Q: How does an antibody grip a surface crowded with arginines, glutamines and acidic side chains, with only scattered hydrophobic footholds? The target is a DUF4258 domain-containing protein from Alcaligenaceae.

Target sequence: MSDATMLRIIRQLAQDSCNVFVTSHAKKRMKQRRITLMQVLSCLRRGAIAERAHQDINGDWKCTMLYRWAGDEVSVAAALHRDNDGEWIAVVTVF

Starting antibody Fv: VH: QVQLVQSGAEVKKPGASVKVSCKASGYTFTFYYMHWVRQAPGQGLEWMGYINTRSGKAKYNEKFRGKATMTSDTSASTAYMELSSLRSDDTAVYYCARLGTLYIYLAYWGQGTTVTVSS VL: DIVMTQSPSTLSASVGDRVTITCKASQDIMMDLAWYQQKPGKAPKLLISDASKLQSGVPSRFSGSGSGTEFTLTISSLQPDDFATYFCQQLFGVPWTFGQGTKLEIK

Modelled complex:
């Protein structure tokens, strides 16, 4: 899956927050870094790929996205799940 | 060139239903959700929802839940919106629309389908 | 729902005038705002994305500004082709909502 394809899928899914699931680890990181859910959603919707799309050992596509707004910078490590039953984004961690 | 071509104008009686079609060309149909927007005569624009053209699952603006049913046929590259139990206040132009290549803003619009509901 | 309020509702102006249309959001929407132009009997046309980014093929006399809750569309020198209705739209949160429109009329 190319970076352009990964970006396409992530941006469309992230327009509806019901398609975005934040892991327990990412929630802890958000608290530690004082990163809000809205900043994470904005990164998924408007950010650029900072680390290339790649497939993990389980076959899930992953990338890192970066977004700058009002002097703040947020990076989101995202995994994409797609099967016949549905599609969603897992926020694996934040920086 | 992306094109969205909608079915023709419809005149219906109250209580009837109508199904508007939107045939897409110039891009891979399953790569982009299809959005629907309505415009009542002399009024502003209202976002009605979208259909995920890959999965066939729709997301509705709550205002239109139960009124609108969105479907698609991937083999025909066509999205559909059905309006049920029509009333006079359903009289409007209905647009299909697609996000642009940045996937943020509605950049491509169908020509609109006028649905008139008169008693 | 996020309410988008445009002002004025109708604007009369002459060719060559500079005009400004304002859009206010009921909450902070960052820069997630688009401007559309609509002529009678036609679908809306995207002019500006991300509050200020001019779309390809749109004349440079159009500009947008703002962030947060207040946004403006400016036409620096009106041309005959610019008489139309203009809408703002927020894309910050579902349901996506439009302003009620500003009709720009020839004086």
């Amino acid at each position: 899956m190319s970076d352009a394809t990964m970006l396409r899928i992530i941006r469309q899914l992230a327009q509806d927050s019901c398609n975005v699931f934040v892991t327990s680890h990412a929630k802890k990181r958000m608290k530690q870094r004082r990163i809000t859910l809205m900043q994470v959603l904005s990164c998924l919707r408007r950010g650029a790929i900072a680390e290339r799309a790649h497939q993990d050992i389980n076959g899930d596509w992953k990338c890192t996205m970066l977004y700058r707004w009002a002097g703040d910078e947020v990076s989101v490590a995202a995994a994409l799940h797609r099967d016949n039953d549905g599609e969603w984004i897992a926020v694996v961690t934040v920086f | 060139q992306v094109q969205l071509v909608q079915s023709g104008a419809e005149v219906k009686k109250p209580g009837a239903s109508v199904k508007v079609s939107c045939k897409a060309s110039g891009y891979t149909f399953t790569f982009y959700y299809m959005h629907w927007v309505r415009q009542a005569p002399g009024q502003g624009l209202e976002w009605m929802g979208y259909i995920n053209t890959r999965s066939g699952k729709a997301k509705y603006n709550e205002k239109f839940r139960g009124k609108a049913t969105m479907t698609s046929d991937t083999s025909a590259s066509t999205a559909y919106m059905e309006l049920s139990s029509l009333r006079s206040d359903d009289t409007a132009v209905y647009y299909c629309a697609r996000l642009g290549t940045l996937y943020i803003y509605l950049a491509y619009w169908g020509q609109g389908t006028t649905v008139t509901v008169s008693s | 729902d996020i309410v988008m309020t445009q002002s004025p509702s109708t604007l009369s102006a002459s060719v060559g005038d500079r005009v400004t249309i304002t859009c206010k959001a009921s909450q902070d929407i960052m820069m997630d705002l688009a401007w559309y132009q609509q002529k009678p009997g036609k679908a809306p046309k995207l002019l500006i994305s991300d509050a200020s980014k001019l779309q390809s093929g749109v004349p440079s006399r159009f500009s947008g500004s703002g962030s947060g809750t207040e946004f403006t569309l400016t036409i620096s020198s009106l041309q005959p082709d610019d008489f139309a209705t203009y809408f703002c739209q927020q894309l910050f949160g579902v349901p996506w909502t439009f302003g009620q429109g500003t009709k720009l009329e020839i004086k």

A: Polar groups that lose their water need new partners. In the starting model, VH meets target Arg8, Gln12, Asp16 and Glu87, while VL meets target Met38, Arg45, Arg46 and Trp69. All structures and binding effects here are predicted, not measured. Numbering is sequential along each chain, and each variant is compared with the template, the best design so far.

Q: What does VH Y32Q do?

A: It is predicted to be damaging. VH Tyr32 only grazes target Arg8 and Gln12, yet the glutamine variant has no reliable docking arrangement. Such light contacts do not explain the loss.

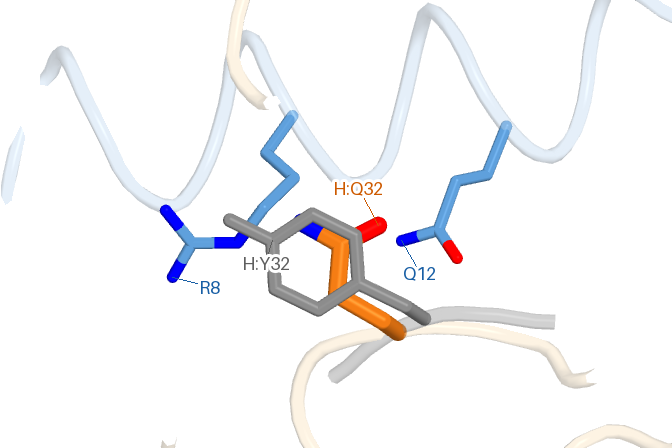
VH Y32Q beside target Arg8 and Gln12, with the old side chain gray, the new one orange and target residues blue. Only one of the repeated predictions is pictured each time, with dashes for its possible hydrogen bonds; the description keeps to bonds found in a majority of the models.

Q: And VH Y50R?

A: The predicted effect is negative. VH Tyr50 hydrogen-bonds to target Asp16. Arginine could in principle pair with that acid, but the complex cannot be placed confidently, suggesting that opposite charge cannot replace the tyrosine's geometry.

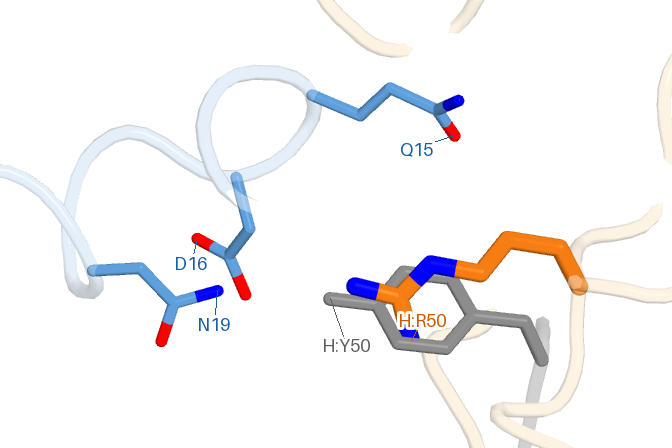
VH Y50R with target Gln15, Asp16 and Asn19.

Q: What about VH Y32K?

A: This is predicted to be damaging too. The faint contacts with target Arg8 and Gln12 give way to an uncertain binding mode. Since glutamine and lysine both fare poorly, the aromatic ring may help shape the loop.

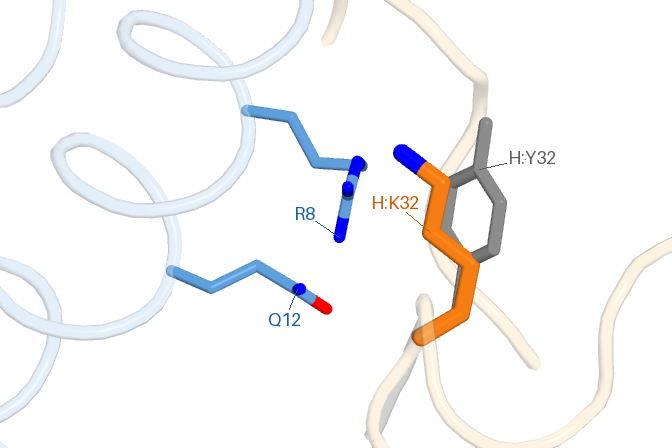
VH Y32K overlaid on the template's pose, near target Arg8 and Gln12.

Q: How does VH Y33N/VL F92P fare?

A: Its predicted effect is negative. VH Tyr33 rests against target Gln12 and hydrogen-bonds to it through the backbone; VL Phe92 covers target Met38 and makes a backbone hydrogen bond to target Arg45. The variant's placement is unresolved, and neither mutation can be blamed alone.

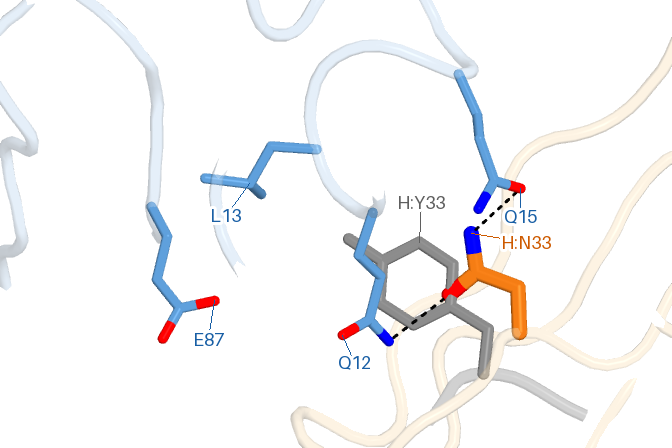
VH Y33N with target Gln12, Leu13, Gln15 and Glu87.

Q: What happens with VH L99D?

A: It is predicted to be damaging. VH Leu99 just brushes target Gln12, and the aspartate variant yields no dependable complex. A charge may be costly where a hydrophobic side chain supports CDR-H3.

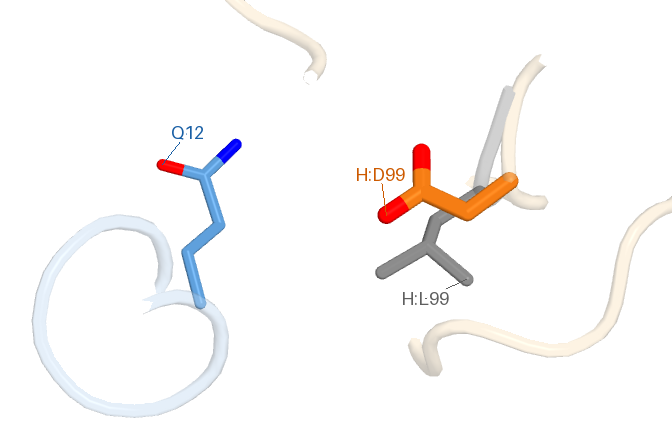
VH L99D near target Gln12.

Q: And VL G93I?

A: The predicted effect is positive, and this becomes the template. Neither glycine nor isoleucine holds a steady target contact, but VL Asp28 now lies against target Met38. The benefit may be indirect, perhaps from a less flexible CDR-L3.

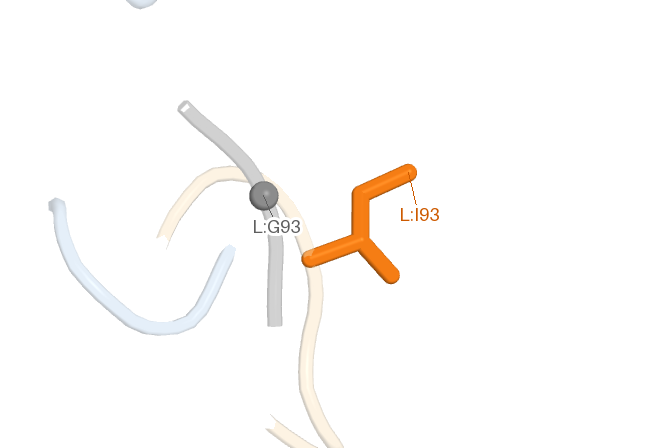
VL G93I, with no target residue close enough to draw.

Q: What of VH N52R/VL F92D?

A: The pair is predicted to be severely damaging. In the template, VH Asn52 hydrogen-bonds to target Glu87, and VL Phe92 engages target Met38 and Arg45. No trustworthy arrangement emerges for the variant. Crowding by arginine or loss of the aromatic cover on the methionine could each contribute.

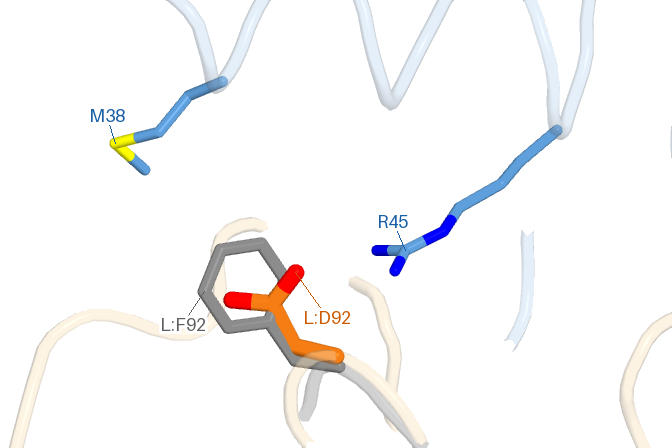
VL F92D overlaid on the template's pose, with target Met38 and Arg45.

Q: How about VH L102Y/VL I93D?

A: The predicted effect is negative. VH Tyr102 keeps the leucine's backbone hydrogen bond to target Arg11. VL Asp93 skims target Ser17, where isoleucine has no steady contact, and VH Arg54 gains a hydrogen bond to the backbone of target Asp83. These contacts explain neither the decline nor which mutation causes it.

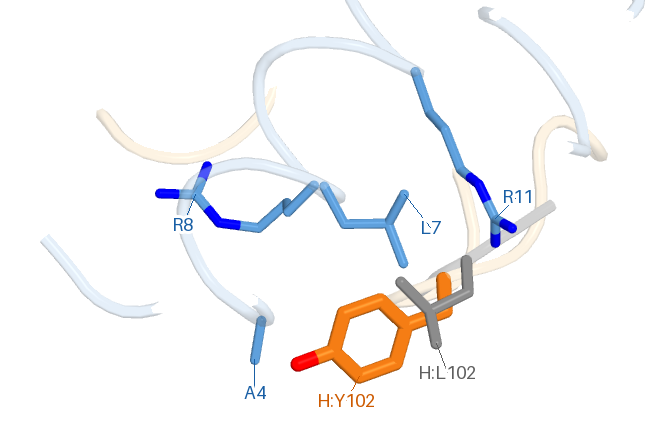
VH L102Y with target Ala4, Leu7, Arg8 and Arg11.

Q: What does VH Y33S do?

A: It is predicted to be highly damaging. In this template VH Tyr33 hydrogen-bonds to target Glu87 as well as holding target Gln12. With serine the docking is uncertain, plausibly because so short a side chain cannot span both residues.

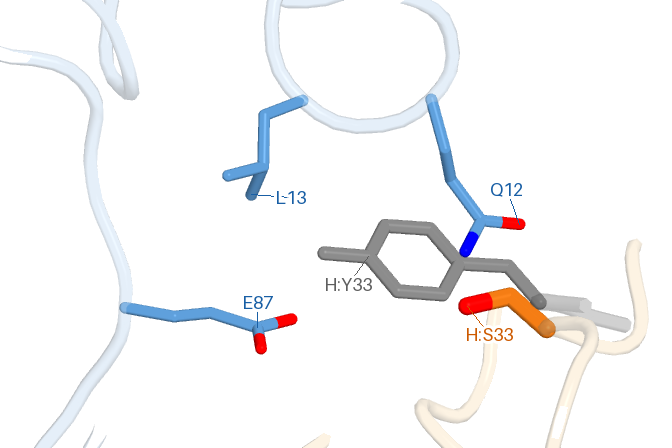
VH Y33S overlaid on the template's pose, with target Gln12, Leu13 and Glu87.

Q: And VL M31I/V94T?

A: Together they are predicted to be advantageous, and both join the template. VL Met31 touches target Trp69, whereas isoleucine also contacts target Arg46. VL Thr94 meets target Asp16 more lightly than valine, while VH Lys59 settles against that aspartate. Broader packing by the isoleucine may help, but the two contributions are not separated.

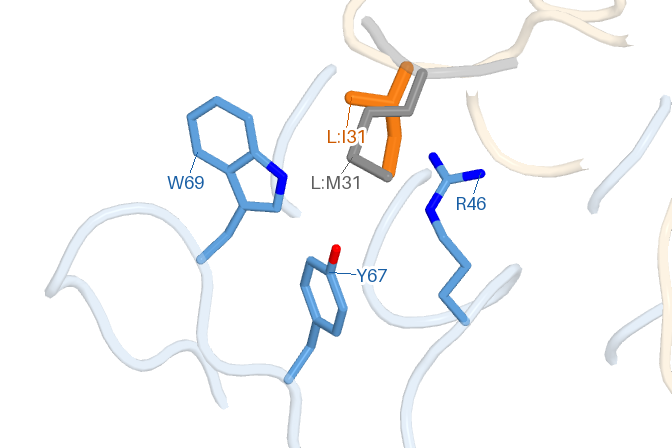
VL M31I with target Arg46, Tyr67 and Trp69.

Q: What about VH Y50F?

A: The predicted effect is strongly negative. VH Tyr50 both presses against target Asp16 and hydrogen-bonds to it; with phenylalanine, no convincing complex is modelled. Only the hydroxyl is removed, so this and the arginine result point to a precisely placed hydrogen bond.

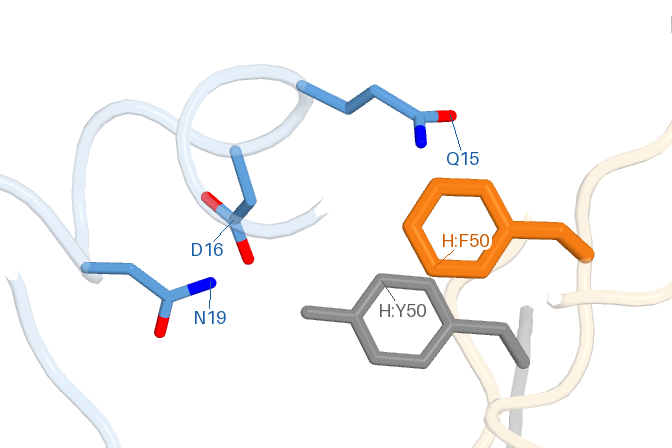
VH Y50F with target Gln15, Asp16 and Asn19.

Q: And VL T94S?

A: It is predicted to be damaging. Threonine and serine both make only glancing contact with target Asp16, so the contacts offer no explanation. The branching shared by threonine and valine may steady the loop.

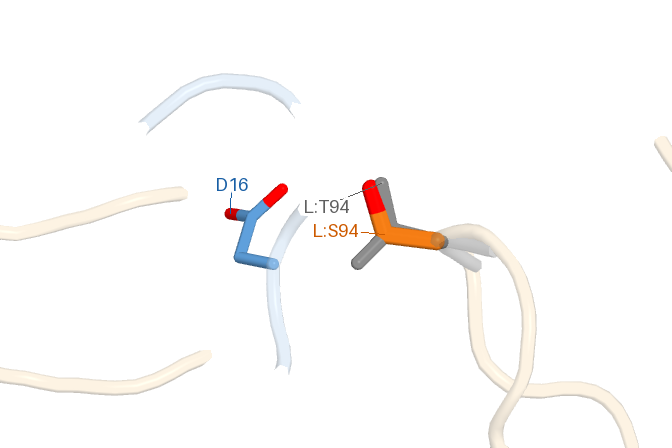
VL T94S beside target Asp16.

Q: How does VH F31Y/Y33I compare?

A: Its predicted effect is negative. VH Ile33 preserves the contacts with target Gln12. VH Tyr31 keeps its backbone bond to that glutamine but trades the phenylalanine's contacts with target Arg8 for packing against target Thr5. Elsewhere, VH Tyr32, Tyr50 and Arg54 gain contacts with target Arg8, Asn19 and Ile9, respectively. However, VH Lys57 loses its hydrogen bond to the backbone of target Asp85, and packing is lost at target Asp16 and Met38. The rearrangement seems to cost more than it returns, with neither mutation isolated.

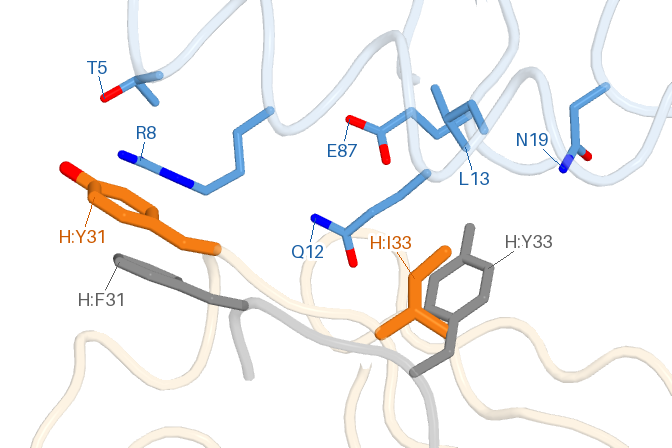
VH F31Y/Y33I with target Thr5, Arg8, Gln12, Leu13, Asn19 and Glu87.

Q: What happens with VL L91Y?

A: It is predicted to be advantageous and is carried forward. VL Leu91 grazes target Gln15 and Arg45; tyrosine instead grazes target Arg45 and Arg46. At target Gln12, VH Tyr32 gains packing while VH Phe31 loses its backbone hydrogen bond. The larger ring may subtly reseat the Fv, since its own contacts explain little.

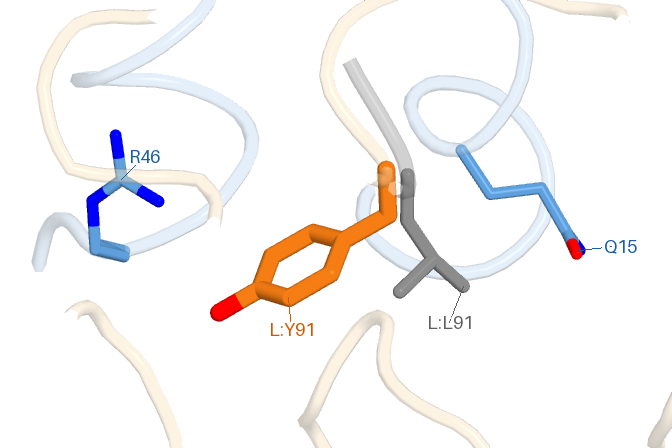
VL L91Y with target Gln15 and Arg46.

Q: And VL I31F?

A: It is predicted to be tolerated, with about the same result, so the template keeps isoleucine. Phenylalanine retains the contacts with target Arg46 and Trp69 and adds target Tyr67. The patch apparently has room for a ring without rewarding it.

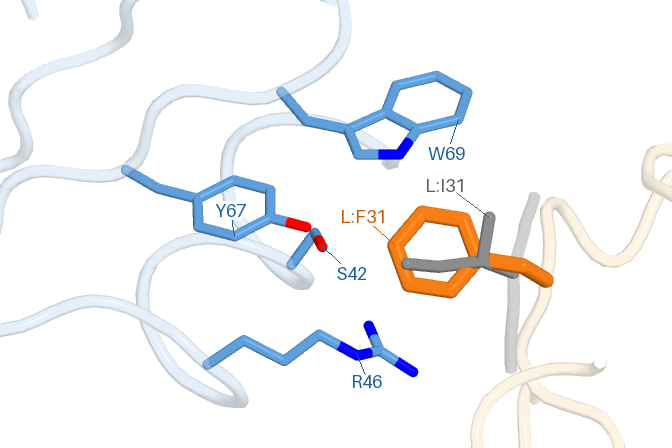
VL I31F with target Ser42, Arg46, Tyr67 and Trp69.

Q: What about VH R54Y?

A: The predicted effect is roughly neutral, and arginine stays. VH Arg54 forms a salt bridge with target Glu87 but lies against the like-charged target Arg82. Tyrosine gives up the bridge, keeps the packing and hydrogen-bonds to that arginine. The gains and losses may cancel.

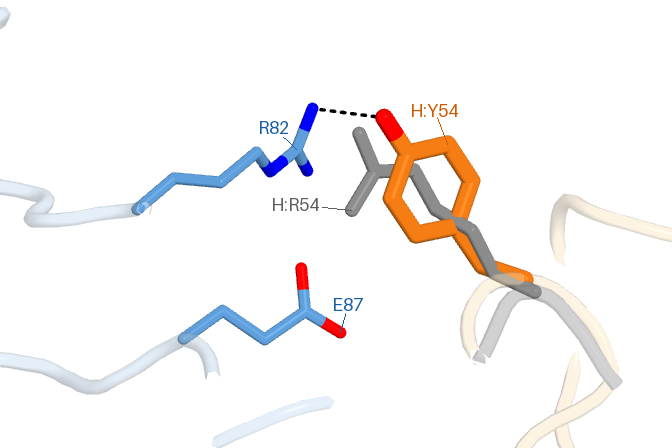
VH R54Y with target Arg82 and Glu87.

Q: How does VH L102E/VL I31F fare?

A: It is predicted to be very damaging. VH Leu102 nestles against target Leu7 and Arg8, with a backbone hydrogen bond to target Arg11; glutamate merely skims target Arg11 and Arg45. VL Phe31 still contacts target Arg46 and Trp69. VH Phe31 and Tyr103 gain contacts, while VH Tyr32 and Lys57 lose theirs. Because VL I31F alone is tolerated, the glutamate is the likely cause: it sacrifices hydrophobic packing without forming a salt bridge.

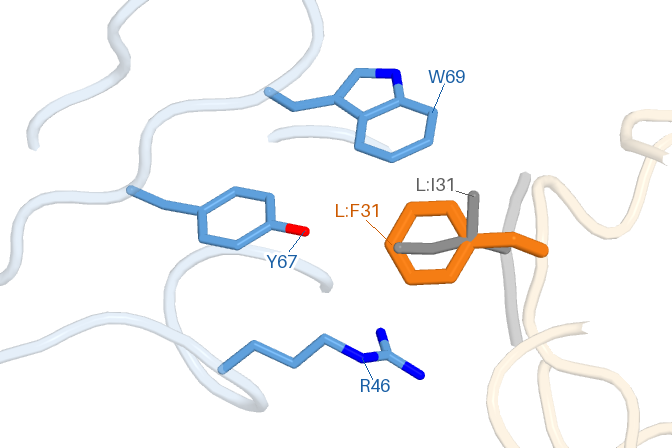
VL I31F with target Arg46, Tyr67 and Trp69.

Q: And VH L99N?

A: The predicted effect is sharply negative. VH Leu99 now sits against target Gln15, and asparagine leaves the binding mode in doubt. As a neutral amide suffers as well as aspartate, lost hydrophobic bulk is a likelier explanation than charge alone.

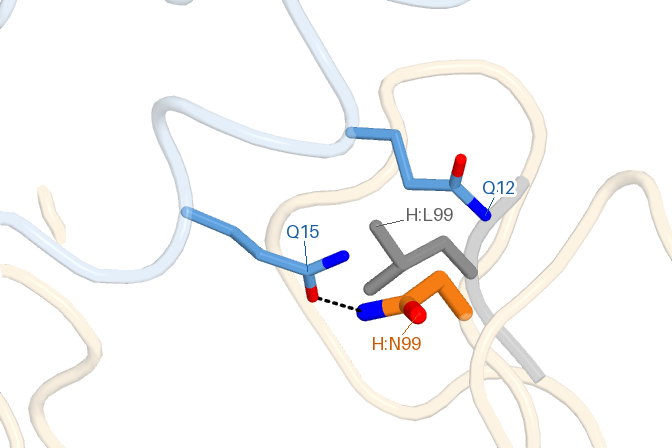
VH L99N with target Gln12 and Gln15.

Q: Which design comes out best overall?

A: The one carrying VL M31I/L91Y/G93I/V94T, with VH unchanged. It is predicted to be far better than the start, and its interface is modelled with confidence.

Its sequence: VH: QVQLVQSGAEVKKPGASVKVSCKASGYTFTFYYMHWVRQAPGQGLEWMGYINTRSGKAKYNEKFRGKATMTSDTSASTAYMELSSLRSDDTAVYYCARLGTLYIYLAYWGQGTTVTVSS VL: DIVMTQSPSTLSASVGDRVTITCKASQDIMIDLAWYQQKPGKAPKLLISDASKLQSGVPSRFSGSGSGTEFTLTISSLQPDDFATYFCQQYFITPWTFGQGTKLEIK

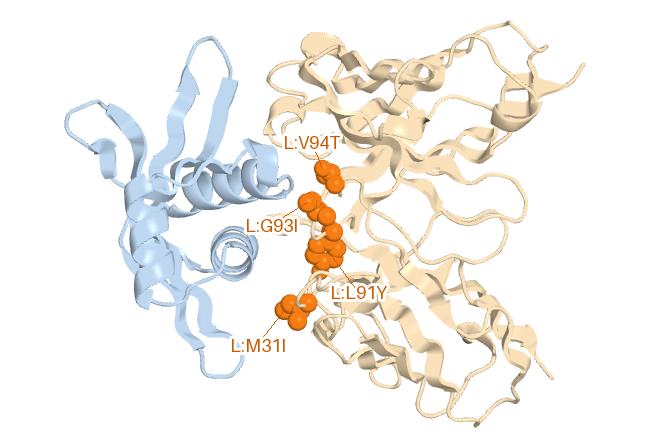
The whole final complex, with the target pale blue, the binder pale orange and side chains that differ from the start as orange spheres.

Q: So what does this target want from a binder?

A: In VH, the predictions favor tyrosines at 32 and 33 against target Gln12, and Tyr50 with its hydroxyl on target Asp16, which also pairs with VH Lys59. They favor leucine at VH 99 beside target Gln15 and at VH 102 beside target Leu7 and Arg8. VH 54 accepts arginine or tyrosine.

In VL, the favored design keeps Asp32 paired with target Arg45 and Arg46, Asp50 paired with target Arg46, and Phe92 over target Met38, though no variant tests these individually. Isoleucine or phenylalanine suits VL 31 against target Trp69. VL Tyr91, Ile93 and Thr94 are preferred despite little direct contact, possibly for loop shape.

The predictions disfavor shrinking the VH tyrosines at 32, 33 and 50, making those VH leucines polar, or adding a charge simply because an opposite one lies nearby.